# Nanobody variants against a DUF7344 domain-containing protein

Target, a DUF7344 domain-containing protein: MKYGDDMTPQARTPDDTDTGTDEIPSTTLFAMFANERRQQILAYLIRRPGDVLLGDLAEYIAINEGNATQEWYERICTDLYHSHLPQMRDCGLVTYDLETEAISLSVERGVLSPYLELTTNV

Starting nanobody, numbered sequentially along the chain: EVQLVESGGGLVQPGGSLRLSCAASGFWEVFHKMGWFRQAPGQEREFVAAIRGPGGRTDYSDSAEGRFTISRDNAKNTVYLQMNSLKPEDTGVYFCARTDSIGGRIEWAVWGQGTQVTVSS

Co-folded model of the target and the binder:
């Protein structure tokens, strides 16, 4: 199987002067999308322009997981705060401001579309 | 819709204490950034304290630091402001507030009706 050649999900040529492209390696993007909660985070953020609150994101995930209890919501908040958001921030997928707990995409939506189609469709 | 209802205000002597409560109508509201503001007659509303996120990070104004403590009770969906060593300049209407995303910006967008705190002899 030829990885990354049919759908061109491979990373674009890295070039600082062509700032329309994030420099996240395609293997990193693929690894981020391999986790179901990170898929839900990205799907939510793509549909919401601007800053998103951690609490709203956790609520979305709790409802989607079919468990809208206080205890489950608190577990999701903890998981986002300590694990997923730091990882996604460190690789350049999101901006996560610890003071405001505001979250937003750090990449253009077009960077993510091929990966969302691979993980959510079909 | 989200509604915030403050309580616990009253008349207290200088040096006294009060605990304000802010009950939120939404199930998960206390994990949003919540805060307390106050307004003396004829003055602008000023920030007092905030609490945010699952870590419960807190911020205080200079005038509140060391005397006031913001906290929350998740089971009651309630945020508290414990006010100690009260001074006459603490007199005012205290408002509970929550941030929301408006037009892609995080703003203090949801407000309660306020509760009066009066510190006088």

All structures and shifts in binding described here are computed, and none is confirmed by measurement.

## The loops around target Asp51, Tyr73 and Glu99

Round 1 makes Gly104Glu in CDR3, and the predicted consequence for binding is a loss. Gly104 forms a backbone-to-backbone hydrogen bond with target Asp51, while the variant cannot be placed reliably. A carboxylate beside that aspartate may be repelled, or the loop may need glycine's flexibility. The starting design remains the parent sequence, the best so far.

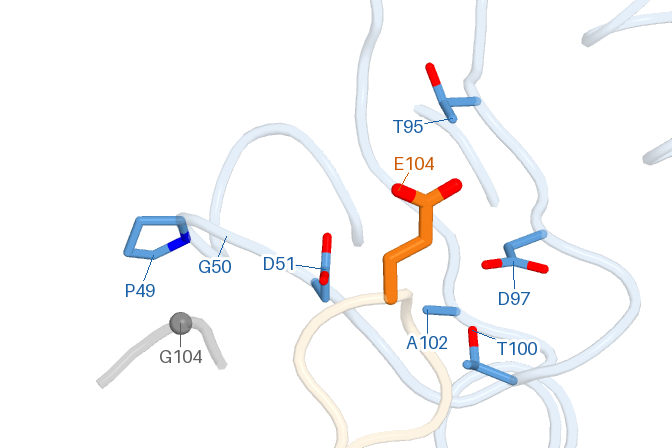
Gly104Glu near target Asp51, laid onto the parent's pose, with the old side chain gray, the new one orange and target residues blue. Only one of the repeated predictions is pictured each time, with dashes for its possible hydrogen bonds; the text goes by what most predictions agree on, which may be fewer bonds.

In round 2, Phe27Thr/Trp28Val/Ile106Trp is predicted to bind worse than the parent sequence. In CDR1, Phe27 rests on target Thr69 and Gln70, and Trp28 on target Glu59, Ala62, Ala68 and Tyr73. In CDR3, Ile106 lies against target Asp51, Leu53 and Ala102. The variant's position is uncertain, so either lost aromatic surface or crowding by the new tryptophan could be responsible.

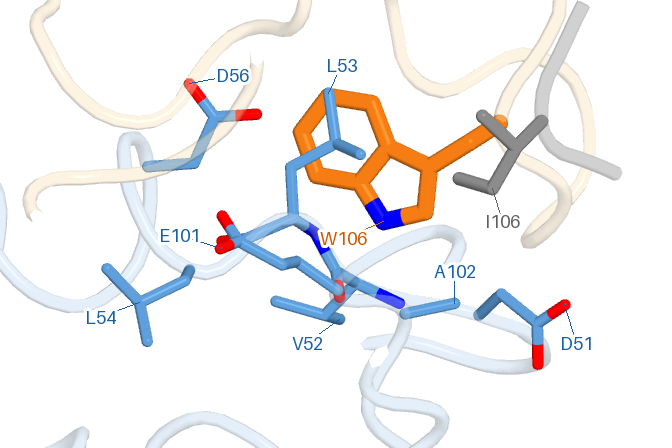
Ile106Trp, laid onto the parent's pose, near target Asp51, Leu53 and Ala102.

The expected effect of Arg52Lys/Thr99Phe/Gly104His in round 3 is weaker binding. Arg52 in CDR2 hydrogen-bonds to the backbone of target Glu99 and packs against Glu99 and Glu101, while binder Thr99 only grazes target Leu53. No dependable model of the variant emerges. Losing Gly104 may matter again, but the changes cannot be separated.

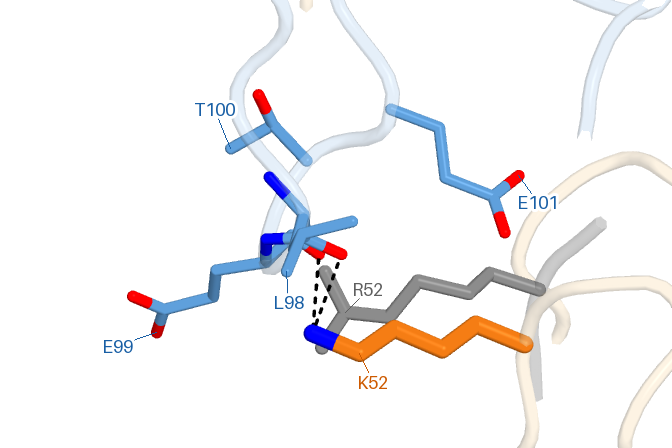
Arg52Lys beside target Glu99 and Glu101.

Round 4 tries Ser101Gly in CDR3, which is modelled as probably looser than the parent sequence. Ser101 hydrogen-bonds to the backbone of target Asp51. The variant's contacts are unresolved, but glycine has no hydroxyl to offer and may leave the loop too mobile.

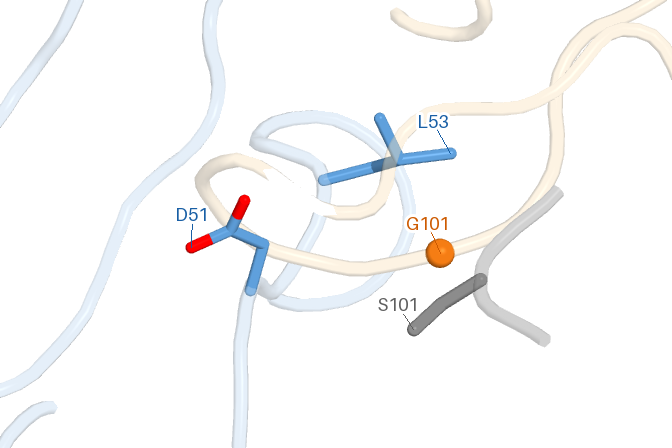
Ser101Gly, laid onto the parent's pose, with target Asp51 and Leu53.

## The acidic helix at target Asp56 and Glu59

Round 5 makes Ile102Lys in CDR3, and the predicted result is a large gain. Ile102 has no lasting contact, whereas the lysine lies against target Asp56 and forms a salt bridge with Glu59. A long, positive side chain plausibly suits this acidic patch. The nanobody also shifts: its Phe27 picks up target Glu59, Ala68 and Tyr73, while its Trp28 leaves Ala62, Ala68 and Tyr73. This variant becomes the parent sequence.

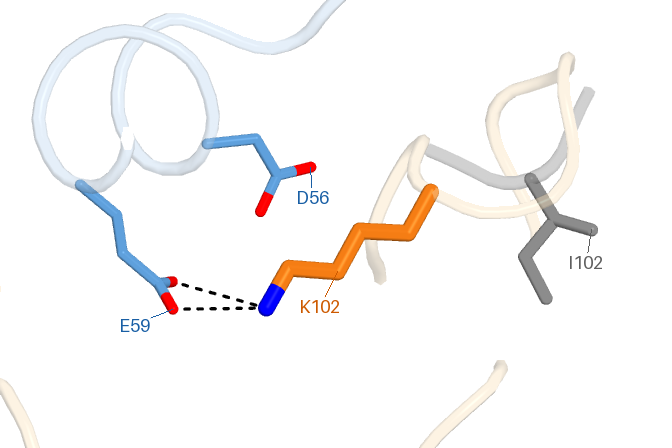
Ile102Lys with target Asp56 and Glu59, the old binder laid onto the new pose.

In round 6, Asp100Tyr is predicted to bind far worse. Binder Asp100 in CDR3 sits close to the like charge of target Asp56, so removing it might seem helpful, yet the variant finds no convincing placement. The contacts do not explain this, though the aspartate may support the loop's shape.

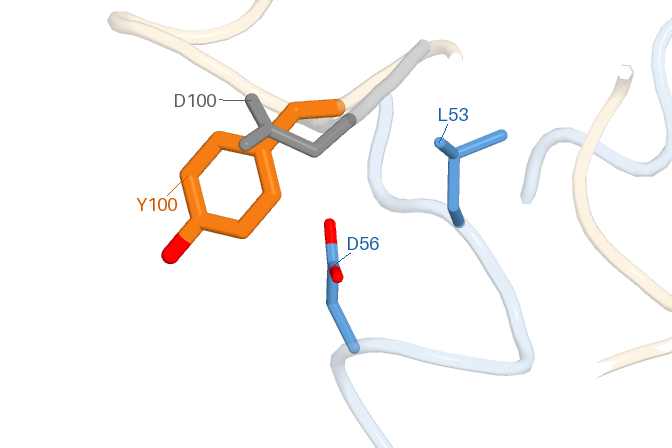
Asp100Tyr beside target Leu53 and Asp56.

The expected effect of Val30Lys/Arg52Lys/Asp100Ile in round 7 is much weaker binding. Arg52 bonds to the backbone of target Glu99 and pairs with Glu101, whereas Lys52 meets target Leu53 in a shifted pose. Ile100 rests on target Glu59, and Lys30 loses valine's faint touch on target Glu101. CDR1 also gives up contacts with target Glu59, Gln70 and Tyr73. No single change can be blamed.

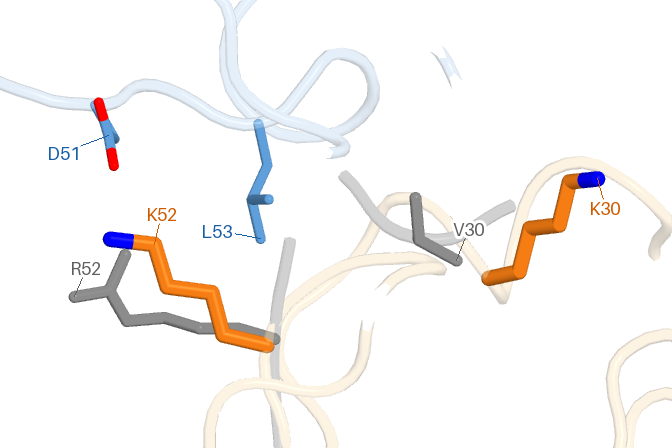
Arg52Lys and Val30Lys with target Asp51 and Leu53, the old binder laid onto the new pose.

Round 8 tries Phe27Tyr/Ser101Asp, modelled as probably far looser. In the parent sequence, Ser101 packs against target Val52 and Leu53 and hydrogen-bonds to the Leu53 backbone and to Asp56. Phe27 lies among target Glu59, Ala68, Gln70 and Tyr73. The variant has no trustworthy structure. Another acid beside target Asp56 is a plausible cause, although the added hydroxyl at binder position 27 could contribute.

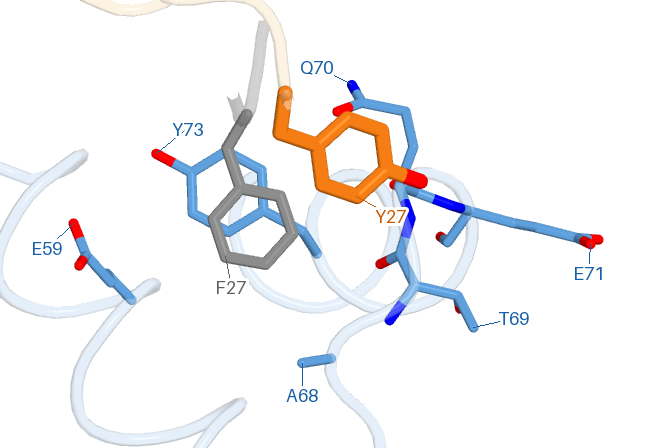
Phe27Tyr, laid onto the parent's pose, among target Glu59, Ala68, Gln70 and Tyr73.

## CDR1 against target Gly55 and Tyr73

Round 9 makes Glu29Thr/His32Gln, with a predicted gain in binding. Glu29 hydrogen-bonds to target Tyr73 and touches Tyr73 and Cys77, while threonine keeps only the packing against Tyr73. Gln32, like histidine, contacts target Leu53 and Gly55 and hydrogen-bonds to Asp56, and it adds a bond to the Asp56 backbone. Either change could be helping, and both enter the parent sequence.

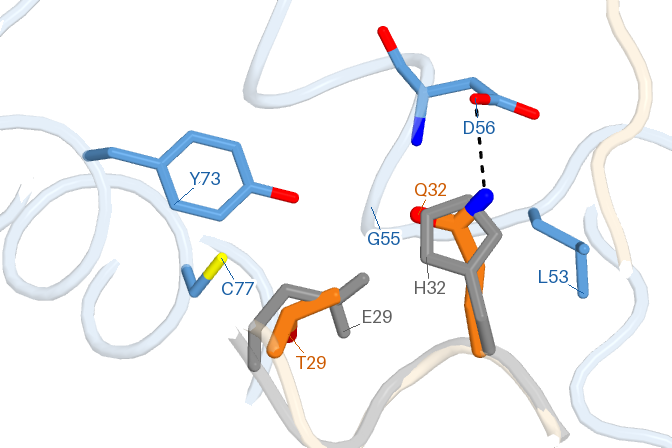
His32Gln and Glu29Thr with target Leu53, Gly55, Asp56, Tyr73 and Cys77.

In round 10, the reversal Thr29Glu is predicted to bind worse. Glutamate reaches target Gly55 and Cys77 as well as Tyr73, but binder Gln32 loses its bond to the target Asp56 backbone, and binder Gly53 its bond to target Glu101. This isolates a benefit of Thr29, perhaps because a compact, neutral residue lets the neighbouring loops seat better.

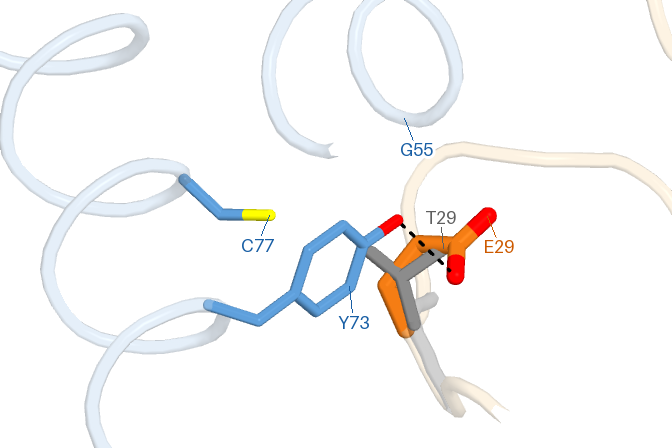
Thr29Glu beside target Gly55, Tyr73 and Cys77.

## CDR3 and its neighbours along target Asp51 to Glu59

The expected effect of Thr99Ala/Ser101Thr/Gly104Arg in round 11 is much weaker binding. Binder position 99 still just brushes target Leu53. Thr101 keeps serine's hydrogen bonds but packs against target Asp56 in place of Leu53. Arg104 reaches target Pro49, where glycine skimmed Gly50 and Asp51. Despite some new contacts elsewhere, binder Gln32 loses target Leu53, Gly55 and the Asp56 backbone, suggesting that added bulk in CDR3 unsettles CDR1.

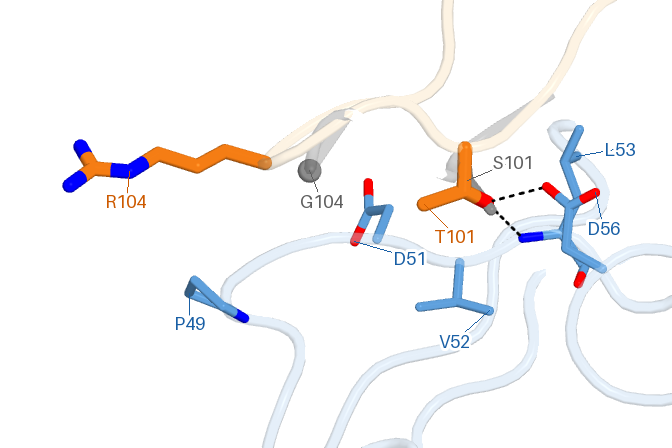
Ser101Thr and Gly104Arg with target Pro49, Asp51, Val52, Leu53 and Asp56.

Round 12 tries Gln32His/Lys33Ala/Lys102Arg, modelled as probably tighter. Arg102 forms salt bridges with both target Asp56 and Glu59, where lysine bridged only Glu59. His32 rests on target Gly55 and Asp56 without glutamine's hydrogen bonds, and Ala33, replacing an unengaged lysine, grazes target Glu101. Binder Gly104 regains its bond to target Asp51, and binder Arg57 takes over the target Glu99 backbone from Arg52. Arginine's broad charged group may suit the paired acids, but its share is not isolated. All three changes carry forward.

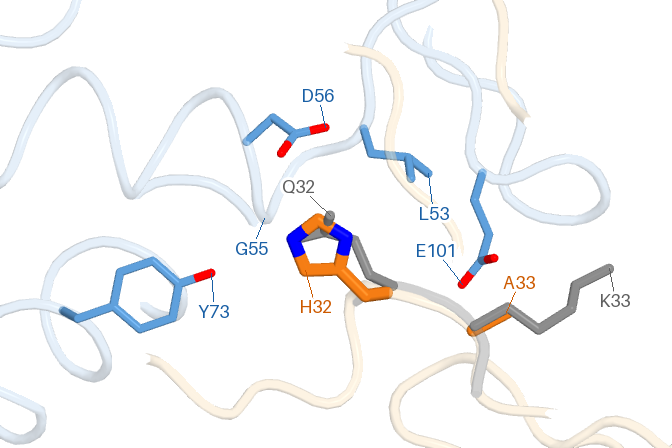
Gln32His and Lys33Ala with target Gly55, Asp56 and Glu101.

Round 13 makes Asp100Asn, and the predicted consequence is a loss. Asparagine removes the like charge near target Asp56 and makes only marginal contact there and at Leu53. Elsewhere, binder Arg52 loses its salt bridge to target Glu101, and binder Arg102 its bridge to target Glu59. Since size hardly changes, the aspartate's charge may help organize the binder's loops.

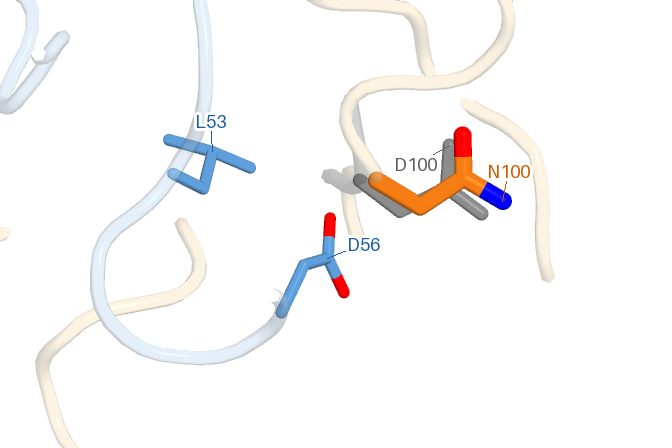
Asp100Asn beside target Leu53 and Asp56.

In round 14, Pro54Leu/Ser101Val is predicted to bind far worse. Pro54 in CDR2 sits against target Tyr81, and Ser101 hydrogen-bonds to target Leu53 and Asp56. The variant cannot be positioned with confidence. Valine lacks the hydroxyl and leucine lacks proline's rigidity, so either could be costly.

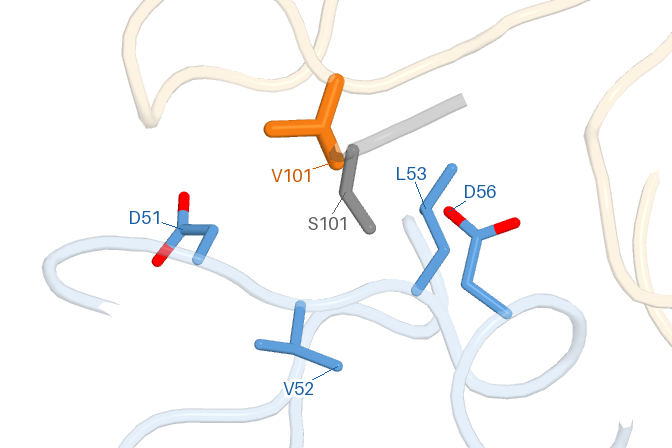
Ser101Val with target Asp51, Val52, Leu53 and Asp56.

## CDR1 across the target's helices

The expected effect of His32Tyr/Ala33Tyr/Asp100Lys in round 15 is much weaker binding. His32 lies against target Gly55 and Asp56, and Ala33 near target Glu101, where tyrosines may not fit. Lysine at binder position 100 could in principle pair with target Asp56, but it removes the aspartate favored in round 13. With no reliable arrangement for the variant, these remain conjectures.

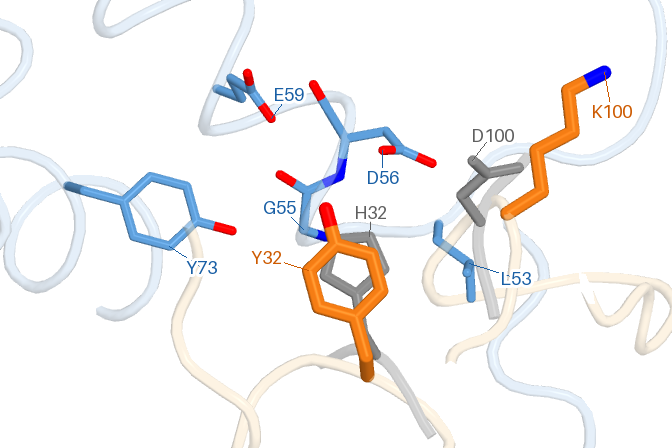
His32Tyr and Asp100Lys, laid onto the parent's pose, near target Gly55, Asp56 and Glu59.

Round 16 tries Thr29Trp/Val30Asn, modelled as probably far looser. Trp29 trades threonine's contact with target Tyr73 for packing against Glu74 and Cys77 and a hydrogen bond to Glu74. Asn30 makes no stable contact. Binder Arg52 loses its salt bridge to target Glu101, and binder Asp100 is no longer close to target Asp56. As in round 10, a larger residue at position 29 may gain local contacts at the expense of distant ones.

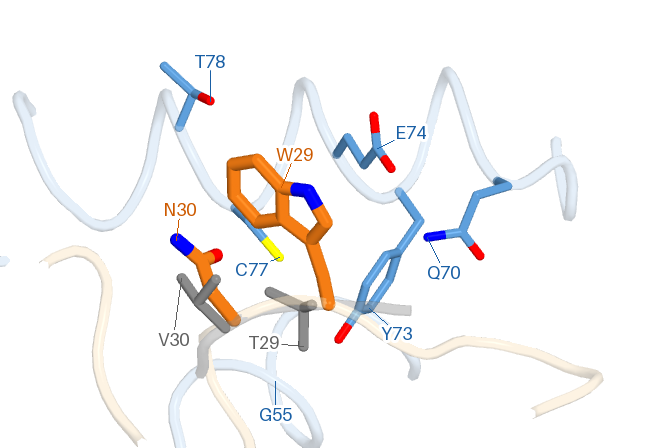
Thr29Trp and Val30Asn with target Tyr73, Glu74 and Cys77.

## The whole interface

The best design comes from round 12. It differs from the start by Glu29Thr/Lys33Ala/Ile102Arg, is predicted to bind far better, and has a confidently modelled interface.

Final nanobody: EVQLVESGGGLVQPGGSLRLSCAASGFWTVFHAMGWFRQAPGQEREFVAAIRGPGGRTDYSDSAEGRFTISRDNAKNTVYLQMNSLKPEDTGVYFCARTDSRGGRIEWAVWGQGTQVTVSS

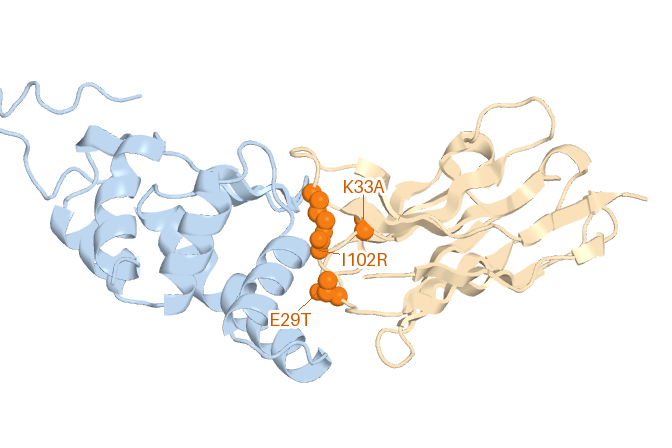
The whole final complex, target pale blue and binder pale orange, with side chains that differ from the start as orange spheres.

The predictions favor positive charge at specific sites on this acidic surface. The clearest case is lysine or arginine at binder position 102, facing target Asp56 and Glu59. In CDR2, Arg52 and Arg57 engage target Glu101 and Glu99. In CDR3, the models favor a small hydroxyl at Ser101 for target Leu53 and Asp56, and glycine at 104 for backbone pairing with target Asp51. In CDR1 they favor compact threonine at 29 against target Tyr73. Binder Phe27, Phe31, Pro54 and Ile106 supply nonpolar packing, and histidine or glutamine at 32 covers target Gly55, though none of these is tested alone.

The predictions argue against enlarging binder positions 29 and 104, replacing Ser101, or removing Asp100. That aspartate looks like a charge clash, yet every variant lacking it is predicted to bind more weakly than its parent sequence.